# Fitting a nanobody to a DUF3168 protein

How does a binder grip a surface where charged side chains, greasy patches and exposed backbone lie side by side? That is the problem posed by this site on a DUF3168 domain-containing protein from Sphingomonas, where a helix, a short strand and nearby loops meet. The structures and effects on binding described here are a prediction model's estimates, presumably reasonable but never measured.

The target sequence is: MSFETALQEAVLVALREVPGTNGVFLERPARASVPYLVLAEMLSADWGAKGIAGREVRLSVRVHDAGESWTRTAALQGEVARALEALPRTIGGWSVGTVMLVRARTARGAGGQWVGTVEFRIRAMEA

The starting nanobody is: QVQLVESGGGVVQTGDSLMLSCTVSGHISSSNAIGWFRQTPRKQREFVAAIILSSDRTIYGNSVKGRFTVSRDNAKNMVYLRMNSLKPEDTAVYFCAVADLGRGLGKHAEFWDYWGQGTQVTVSS

Modelled complex:
Amino acid sequence: MSFETALQEAVLVALREVPGTNGVFLERPARASVPYLVLAEMLSADWGAKGIAGREVRLSVRVHDAGESWTRTAALQGEVARALEALPRTIGGWSVGTVMLVRARTARGAGGQWVGTVEFRIRAMEA
Amino acid sequence: QVQLVESGGGVVQTGDSLMLSCTVSGHISSSNAIGWFRQTPRKQREFVAAIILSSDRTIYGNSVKGRFTVSRDNAKNMVYLRMNSLKPEDTAVYFCAVADLGRGLGKHAEFWDYWGQGTQVTVSS
Repeated sequence: MSFETALQEAVLVALREVPGTNGVFLERPARASVPYLVLAEMLSADWGAKGIAGREVRLSVRVHDAGESWTRTAALQGEVARALEALPRTIGGWSVGTVMLVRARTARGAGGQWVGTVEFRIRAMEA
Repeated sequence: QVQLVESGGGVVQTGDSLMLSCTVSGHISSSNAIGWFRQTPRKQREFVAAIILSSDRTIYGNSVKGRFTVSRDNAKNMVYLRMNSLKPEDTAVYFCAVADLGRGLGKHAEFWDYWGQGTQVTVSS
């Protein structure tokens, strides 16, 4: 199992436990009540030293919401960030050294929707 | 085409423990999760617990966290729900179900693809 596959599973489990959402999905679902989460992007690259396998992953999670106010969307972005910061530091036989929030944004989407984005950088080395 | 059969339900007293089994047959892959839901009359099915087949990672609903444990026996294609410290409010029909992680992990029953027939658990006060 690759680091990326093990990390994706760990992230799905962690995000599934965020209270107040209807679930976490890998693509925007055809039917789901807001609020819900999408693990929108997972981009990986080599990171590390000679003789030691290392990976850097940038991942982004979207909070899909609606209503008159962005406050629930922002609160859920906070819960997402906390869930990601609490990820295990050993995942799939890899030692996770860095878990860093890169960016959080809240934007008005089409049709009265709110979209909150949380982007993280994760760096790990094979143990 | 997946078939799920629950067993182990019954009548117990408050504070007792009970273990449910789900026998899984058909095409199951490491990309699946097996979960437990429960339902009382006139209510929607409530998520109880799930296990991810590739990693044995587990997820619990808030009302059962700390009391229930989901596990599996890979060799026998069985998933278990051990229920400890049972309360009258745990009385329900319990169902096992399958989801495909390629779609993510929805909380509501409509996002789970295959279902068993259910087994009754009754907790007397």

Numbering runs sequentially along each chain, without an antibody scheme. Each design is compared with the parent sequence, meaning the best one so far.

## 1. Glycine 104 to tryptophan

Gly104, in the binder's CDR3 loop, only grazes target Val24, Phe25 and Leu26. What happens with a large aromatic ring here?

The swap is predicted to be harmful. The binder has no reliable placement, so contacts cannot explain why, though the loop may lack room for the ring or need glycine's flexibility.

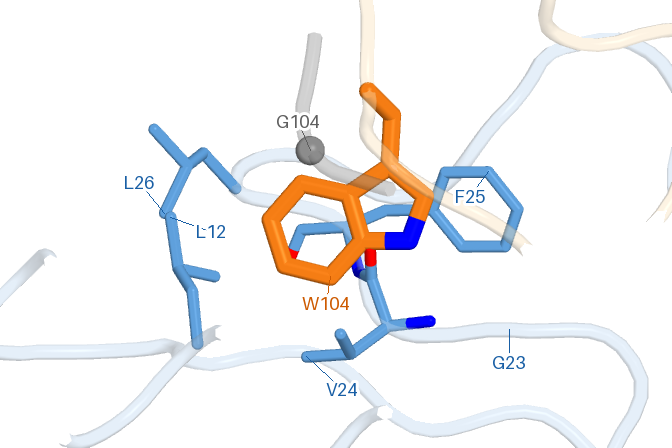
Glycine 104 to tryptophan, overlaid on the parent pose near target Val24, Phe25 and Leu26, with the old side chain gray, the new one orange and target residues blue. Dashes in these pictures mark polar contacts in a single prediction; the description keeps to bonds found in a majority of the models.

## 2. Glycine 104 to proline, glutamate 110 to aspartate

Gly104 lies beside the target strand, while Glu110, also in CDR3, forms a salt bridge with target Arg31. How does a stiffer loop with a shorter acid fare?

This pair is predicted to be harmful, and its pose is uncertain. Proline might distort the loop, or aspartate might fall short of the arginine.

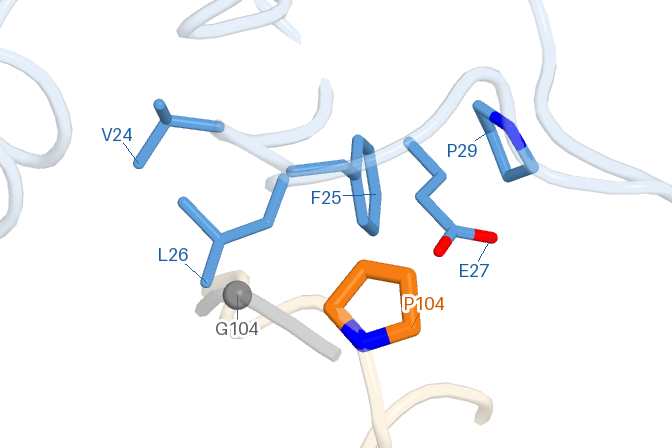
Glycine 104 to proline, overlaid on the parent pose beside target Val24, Phe25 and Leu26.

## 3. Glycine 102 to leucine, lysine 107 to alanine

In CDR3, Gly102 brushes target Leu26. Lys107 hydrogen-bonds to target Val18, Thr21 and Asn22, but sits near the like charge of target Arg16. What comes of enlarging the glycine and trimming the lysine?

Together the swaps are predicted to be harmful. No dependable pose emerges. Losing lysine's side-chain bonds may outweigh any relief from repulsion, although the leucine could also be responsible.

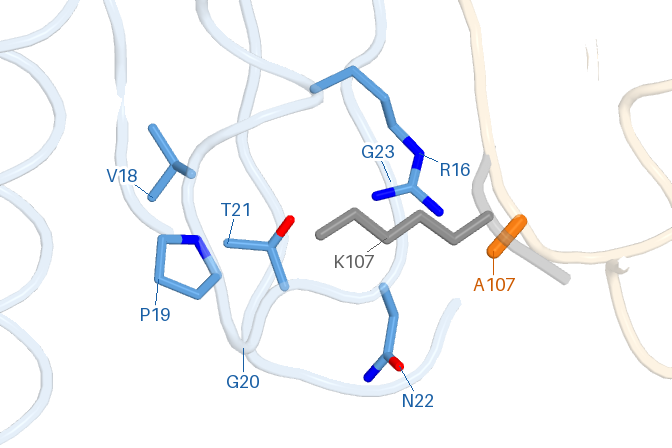
Lysine 107 to alanine, with target Arg16, Val18, Thr21 and Asn22.

## 4. Leucine 105 to phenylalanine

CDR3's Leu105 rests against target Leu12 and Arg16, and its backbone hydrogen-bonds to target Arg16 and Val24. Does a larger hydrophobic group suit this spot?

Phenylalanine is predicted to be harmful, leaving the binder's position unsettled. A rigid ring may fit poorly where branched leucine sits, straining the neighboring backbone bonds.

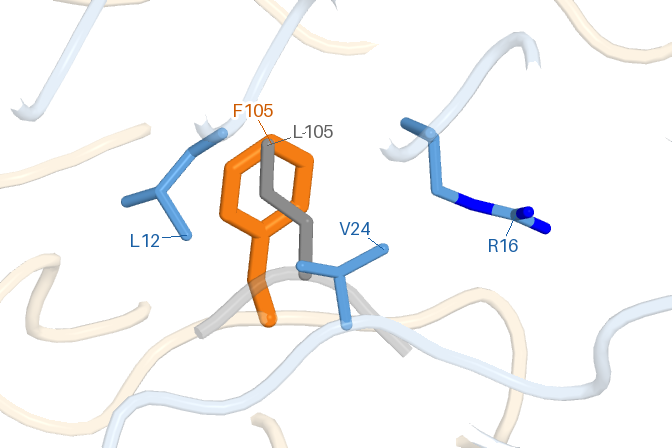
Leucine 105 to phenylalanine, among target Leu12, Arg16 and Val24.

## 5. Arginine 57 to serine

Arg57, in CDR2, lies against Ala10 and Val13 of the target helix. What does a small polar residue do there?

It is predicted to be harmful. Without a trustworthy pose the reason is a guess, but serine is probably too short to cover the patch as arginine's carbon chain does.

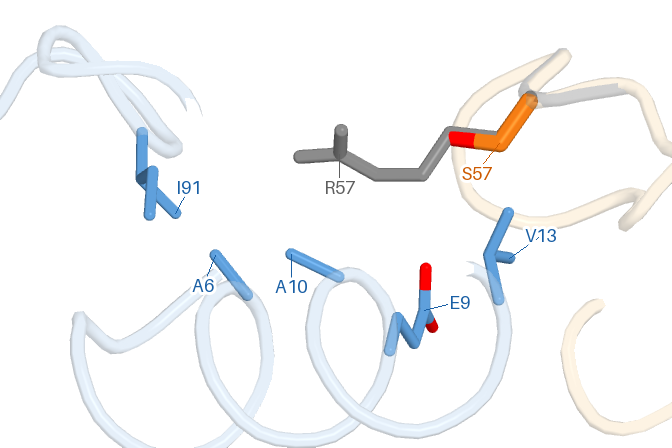
Arginine 57 to serine, overlaid on the parent pose near target Glu9, Ala10 and Val13.

## 6. Arginine 57 to leucine

The parent sequence still holds Arg57 over target Ala10 and Val13. How does a branched hydrocarbon compare?

Leucine is predicted to be very helpful, and this design becomes the parent sequence. Leu57 nestles against target Glu9, Ala10 and Val13, plausibly covering the nonpolar patch without bringing a charge to it. Elsewhere, the backbone of binder Gly106 gains a hydrogen bond to target Arg16, and the charge of binder Lys107 no longer sits close to that arginine's.

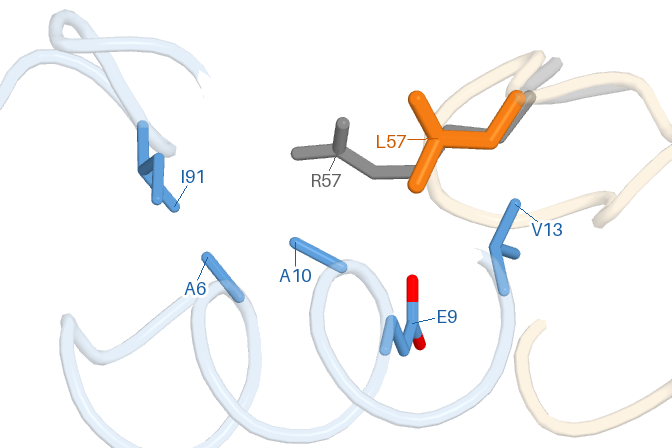
Arginine 57 to leucine, beside target Glu9, Ala10 and Val13.

## 7. Glycine 102 to leucine, leucine 105 to phenylalanine

Gly102 skims target Leu26, and Leu105 contacts target Leu12, Arg16 and Val24. With Leu57 in place, how does CDR3 take extra bulk?

The combination is predicted to be very harmful, and the model cannot place the binder with confidence. A poor fit for Phe105 would agree with design 4, but Leu102's share is unknown.

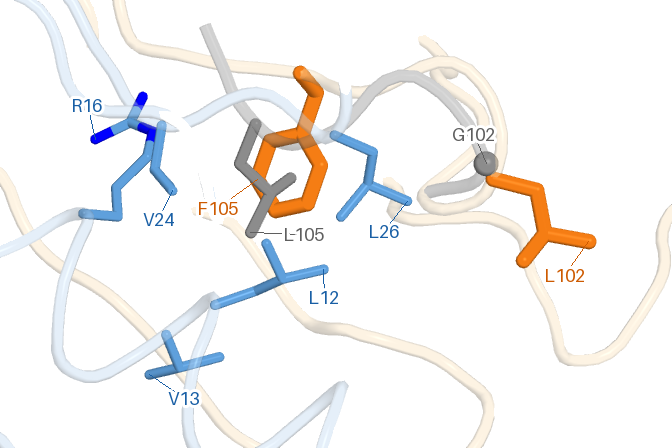
Leucine 105 to phenylalanine and glycine 102 to leucine, overlaid on the parent pose near target Leu12, Arg16 and Leu26.

## 8. Lysine 107 to serine, phenylalanine 111 to tyrosine

Lys107 hydrogen-bonds to target Arg16, Val18, Thr21 and Asn22. Farther along CDR3, Phe111 leans on target Phe25 and Ala32. What if both positions carry a hydroxyl?

The change is predicted to be harmful. Ser107 retains only a bond to the backbone of target Asn22, while Tyr111 meets target Phe25 and Pro29 and bonds to the backbone of target Arg31. Binder Ile52 loses its packing against target Val13, as does binder Leu105 against target Leu12 and Arg16. Losing lysine's reach may loosen the interface, though neither swap is tested alone.

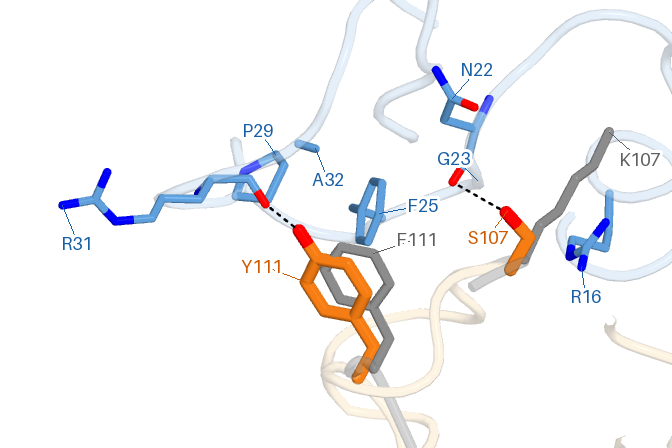
Lysine 107 to serine and phenylalanine 111 to tyrosine, with target Asn22, Phe25, Pro29 and Arg31.

## 9. Leucine 57 to arginine, glycine 102 to serine

Binder Leu57 covers target Glu9, Ala10 and Val13, while Gly102 just reaches target Leu26. What follows when arginine returns alongside a new serine?

These swaps are predicted to be harmful. Arg57 touches only target Val13, and Ser102 remains peripheral. Binder Ile52 gains contact with target Glu9, but target Arg16 loses its bond to binder Gly106 and again faces the charge of binder Lys107. This reversal of design 6 suggests that position 57 is the main cause.

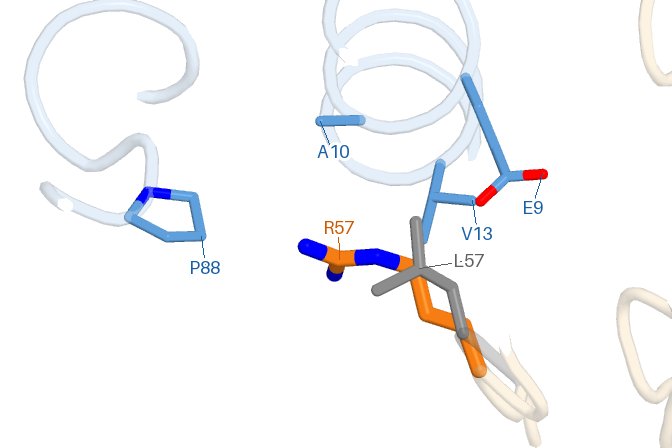
Leucine 57 to arginine, near target Glu9, Ala10 and Val13.

## 10. Arginine 103 to tryptophan

CDR3's Arg103 makes only glancing contact with target Val24, Phe25 and Leu26. Can a broad ring make use of these nonpolar neighbors?

Tryptophan is predicted to be harmful. It grazes the same residues plus target Glu27, without settling against any. The contacts do not explain the decline.

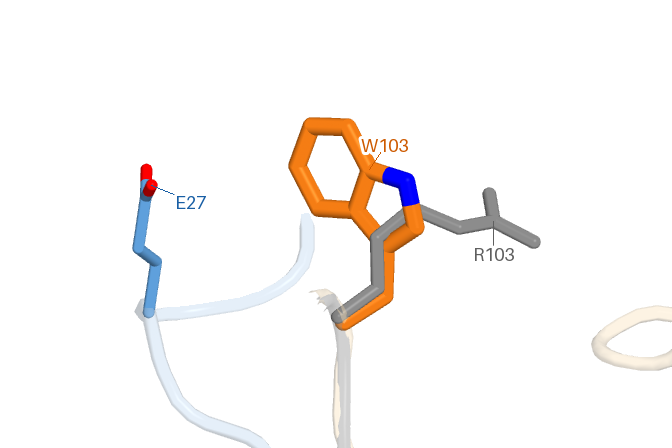
Arginine 103 to tryptophan, with target Glu27.

## 11. Serine 54 to asparagine, glycine 102 to lysine

Ser54 in CDR2 hydrogen-bonds to target Glu9, and Gly102 sits at the edge of target Leu26. What do longer polar side chains bring?

The pair is predicted to be helpful, and both swaps enter the parent sequence. Asn54 keeps the hydrogen bond and also presses against target Met1 and Glu9, while binder Ile52 gains contact with that glutamate. Lys102 hardly engages target Leu26. A closer fit around the acid is the likelier explanation, but a contribution from lysine cannot be excluded.

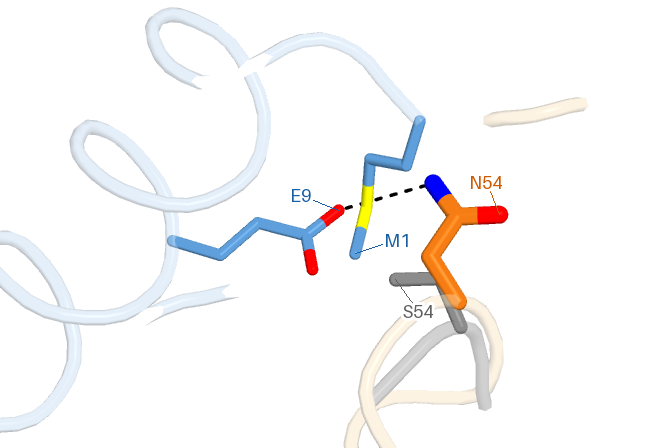
Serine 54 to asparagine, beside target Met1 and Glu9.

## 12. Leucine 57 to arginine, lysine 102 to glycine

Leu57 spans target Glu9, Ala10 and Val13, whereas Lys102 only brushes target Leu26. With Asn54 present, what does restoring both starting residues do to the binder?

Restoring them is predicted to be very harmful. Arg57 touches target Ala10 and Val13, but both it and binder Leu101 lose contact with target Glu9. Gly102 stays marginal, and the charge of binder Lys107 again approaches target Arg16. Losing leucine probably matters most, although the swaps are not separated.

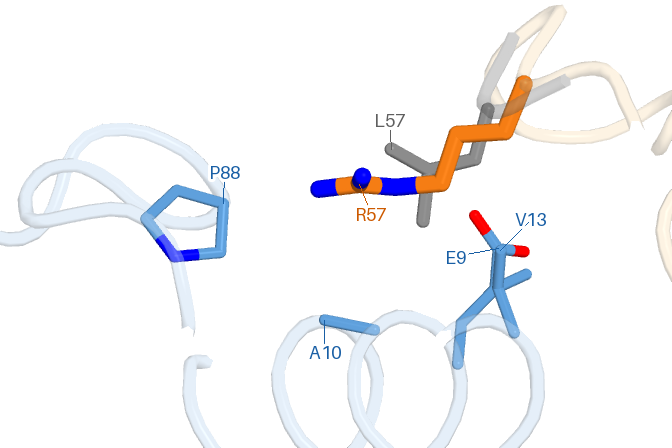
Leucine 57 to arginine, with target Glu9, Ala10, Val13 and Pro88.

## 13. Serine 30 to valine, aspartate 56 to glycine

Neither Ser30 in CDR1 nor Asp56 in CDR2 has lasting contact with the target. Does changing them matter?

The swaps are predicted to be helpful, and both are carried forward. Neither new residue steadily touches the target, but the backbone of binder Ser55 gains a hydrogen bond to target Glu9. Glycine may let CDR2 adjust, or removing an acid may ease repulsion from that glutamate. Valine's part cannot be distinguished.

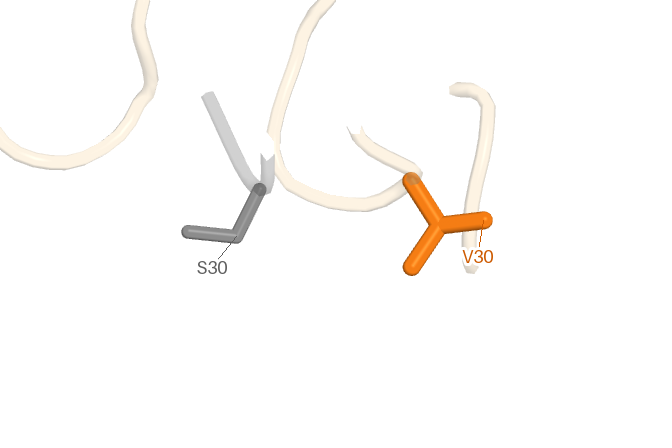
Serine 30 to valine, with the old binder overlaid on the new pose and no target residue near enough to draw.

## 14. Glycine 106 to aspartate

The backbone of Gly106 in CDR3 hydrogen-bonds to target Arg16. How does an acid fare beside that positive charge?

Aspartate is predicted to be very harmful. The backbone bond disappears and no salt bridge replaces it, as Asp106 merely skims target Arg16, Asn22, Gly23 and Phe25. Binder Phe47, Leu101 and Leu105 lose contact with target Arg16, Glu9 and Leu12, respectively, and the charge of binder Lys107 moves near the arginine's. The loop probably needs glycine's small size or backbone freedom to sit closely.

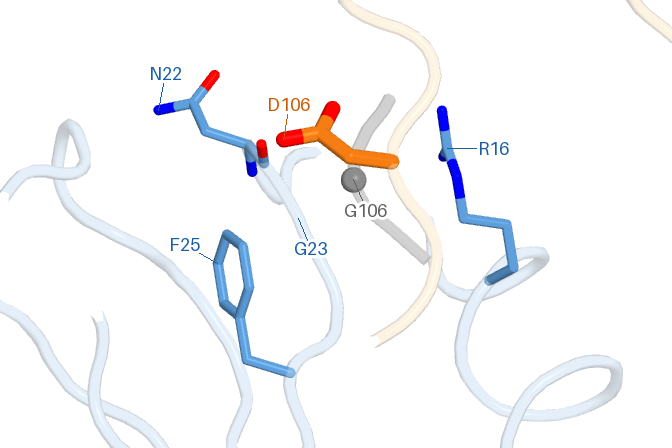
Glycine 106 to aspartate, among target Arg16, Asn22, Gly23 and Phe25.

## 15. Lysine 102 to arginine, leucine 105 to serine

Binder Lys102 lightly touches target Leu26, while Leu105 sits against target Leu12 and Arg16 and pairs backbones with target Val24. What results from a different base and a small polar residue?

The outcome is predicted to be very harmful, with no reliable pose to inspect. Serine plausibly leaves leucine's nonpolar niche empty, though arginine may contribute too.

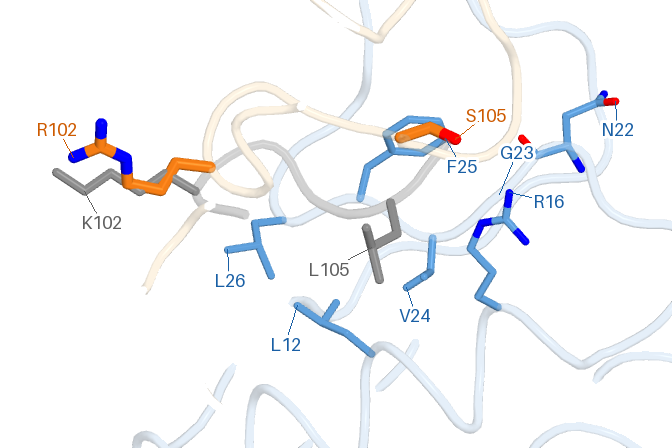
Leucine 105 to serine and lysine 102 to arginine, overlaid on the parent pose near target Leu12, Arg16, Val24 and Leu26.

## What the predictions favor

Design 13 is the best overall and is predicted to be far better than the start. It carries Val30, Asn54, Gly56, Leu57 and Lys102.

Its sequence is: QVQLVESGGGVVQTGDSLMLSCTVSGHISVSNAIGWFRQTPRKQREFVAAIILNSGLTIYGNSVKGRFTVSRDNAKNMVYLRMNSLKPEDTAVYFCAVADLKRGLGKHAEFWDYWGQGTQVTVSS

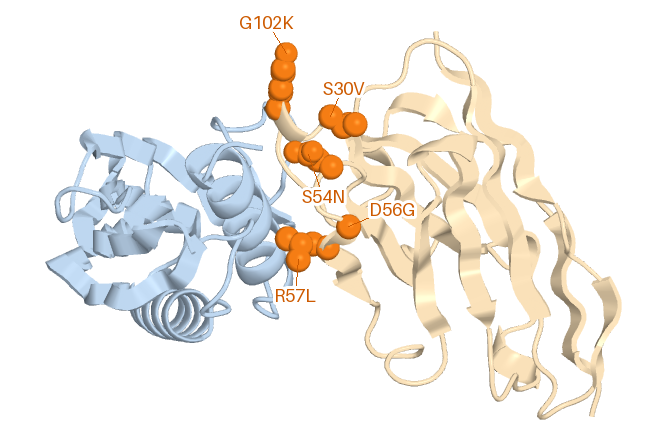
The whole final complex, with the target pale blue, the binder pale orange and side chains that differ from the start as orange spheres.

Along the target helix, the predictions favor hydrophobic cover bordered by polar partners. Binder Leu57, the clearest single gain, joins Ile52 and Ile59 over target Val13, while binder Asn54 and Ser55 hydrogen-bond to target Glu9. From the framework, Phe47 meets target Arg16 and Lys65 forms a salt bridge with target Glu17, though neither is varied.

Against the target strand and loops, they favor CDR3's original core: leucine at 105 for packing and backbone pairing, glycines at 104 and 106, and probably a long hydrogen-bond donor at 107. The ring of binder Phe111 covers target Phe25 and Ala32.

The choices they disfavor are arginine or serine at binder position 57, tryptophan at 103 or 104, phenylalanine at 105 and aspartate at 106. At this site, preserving the loop's modelled fit appears to matter more than adding bulk or an opposite charge.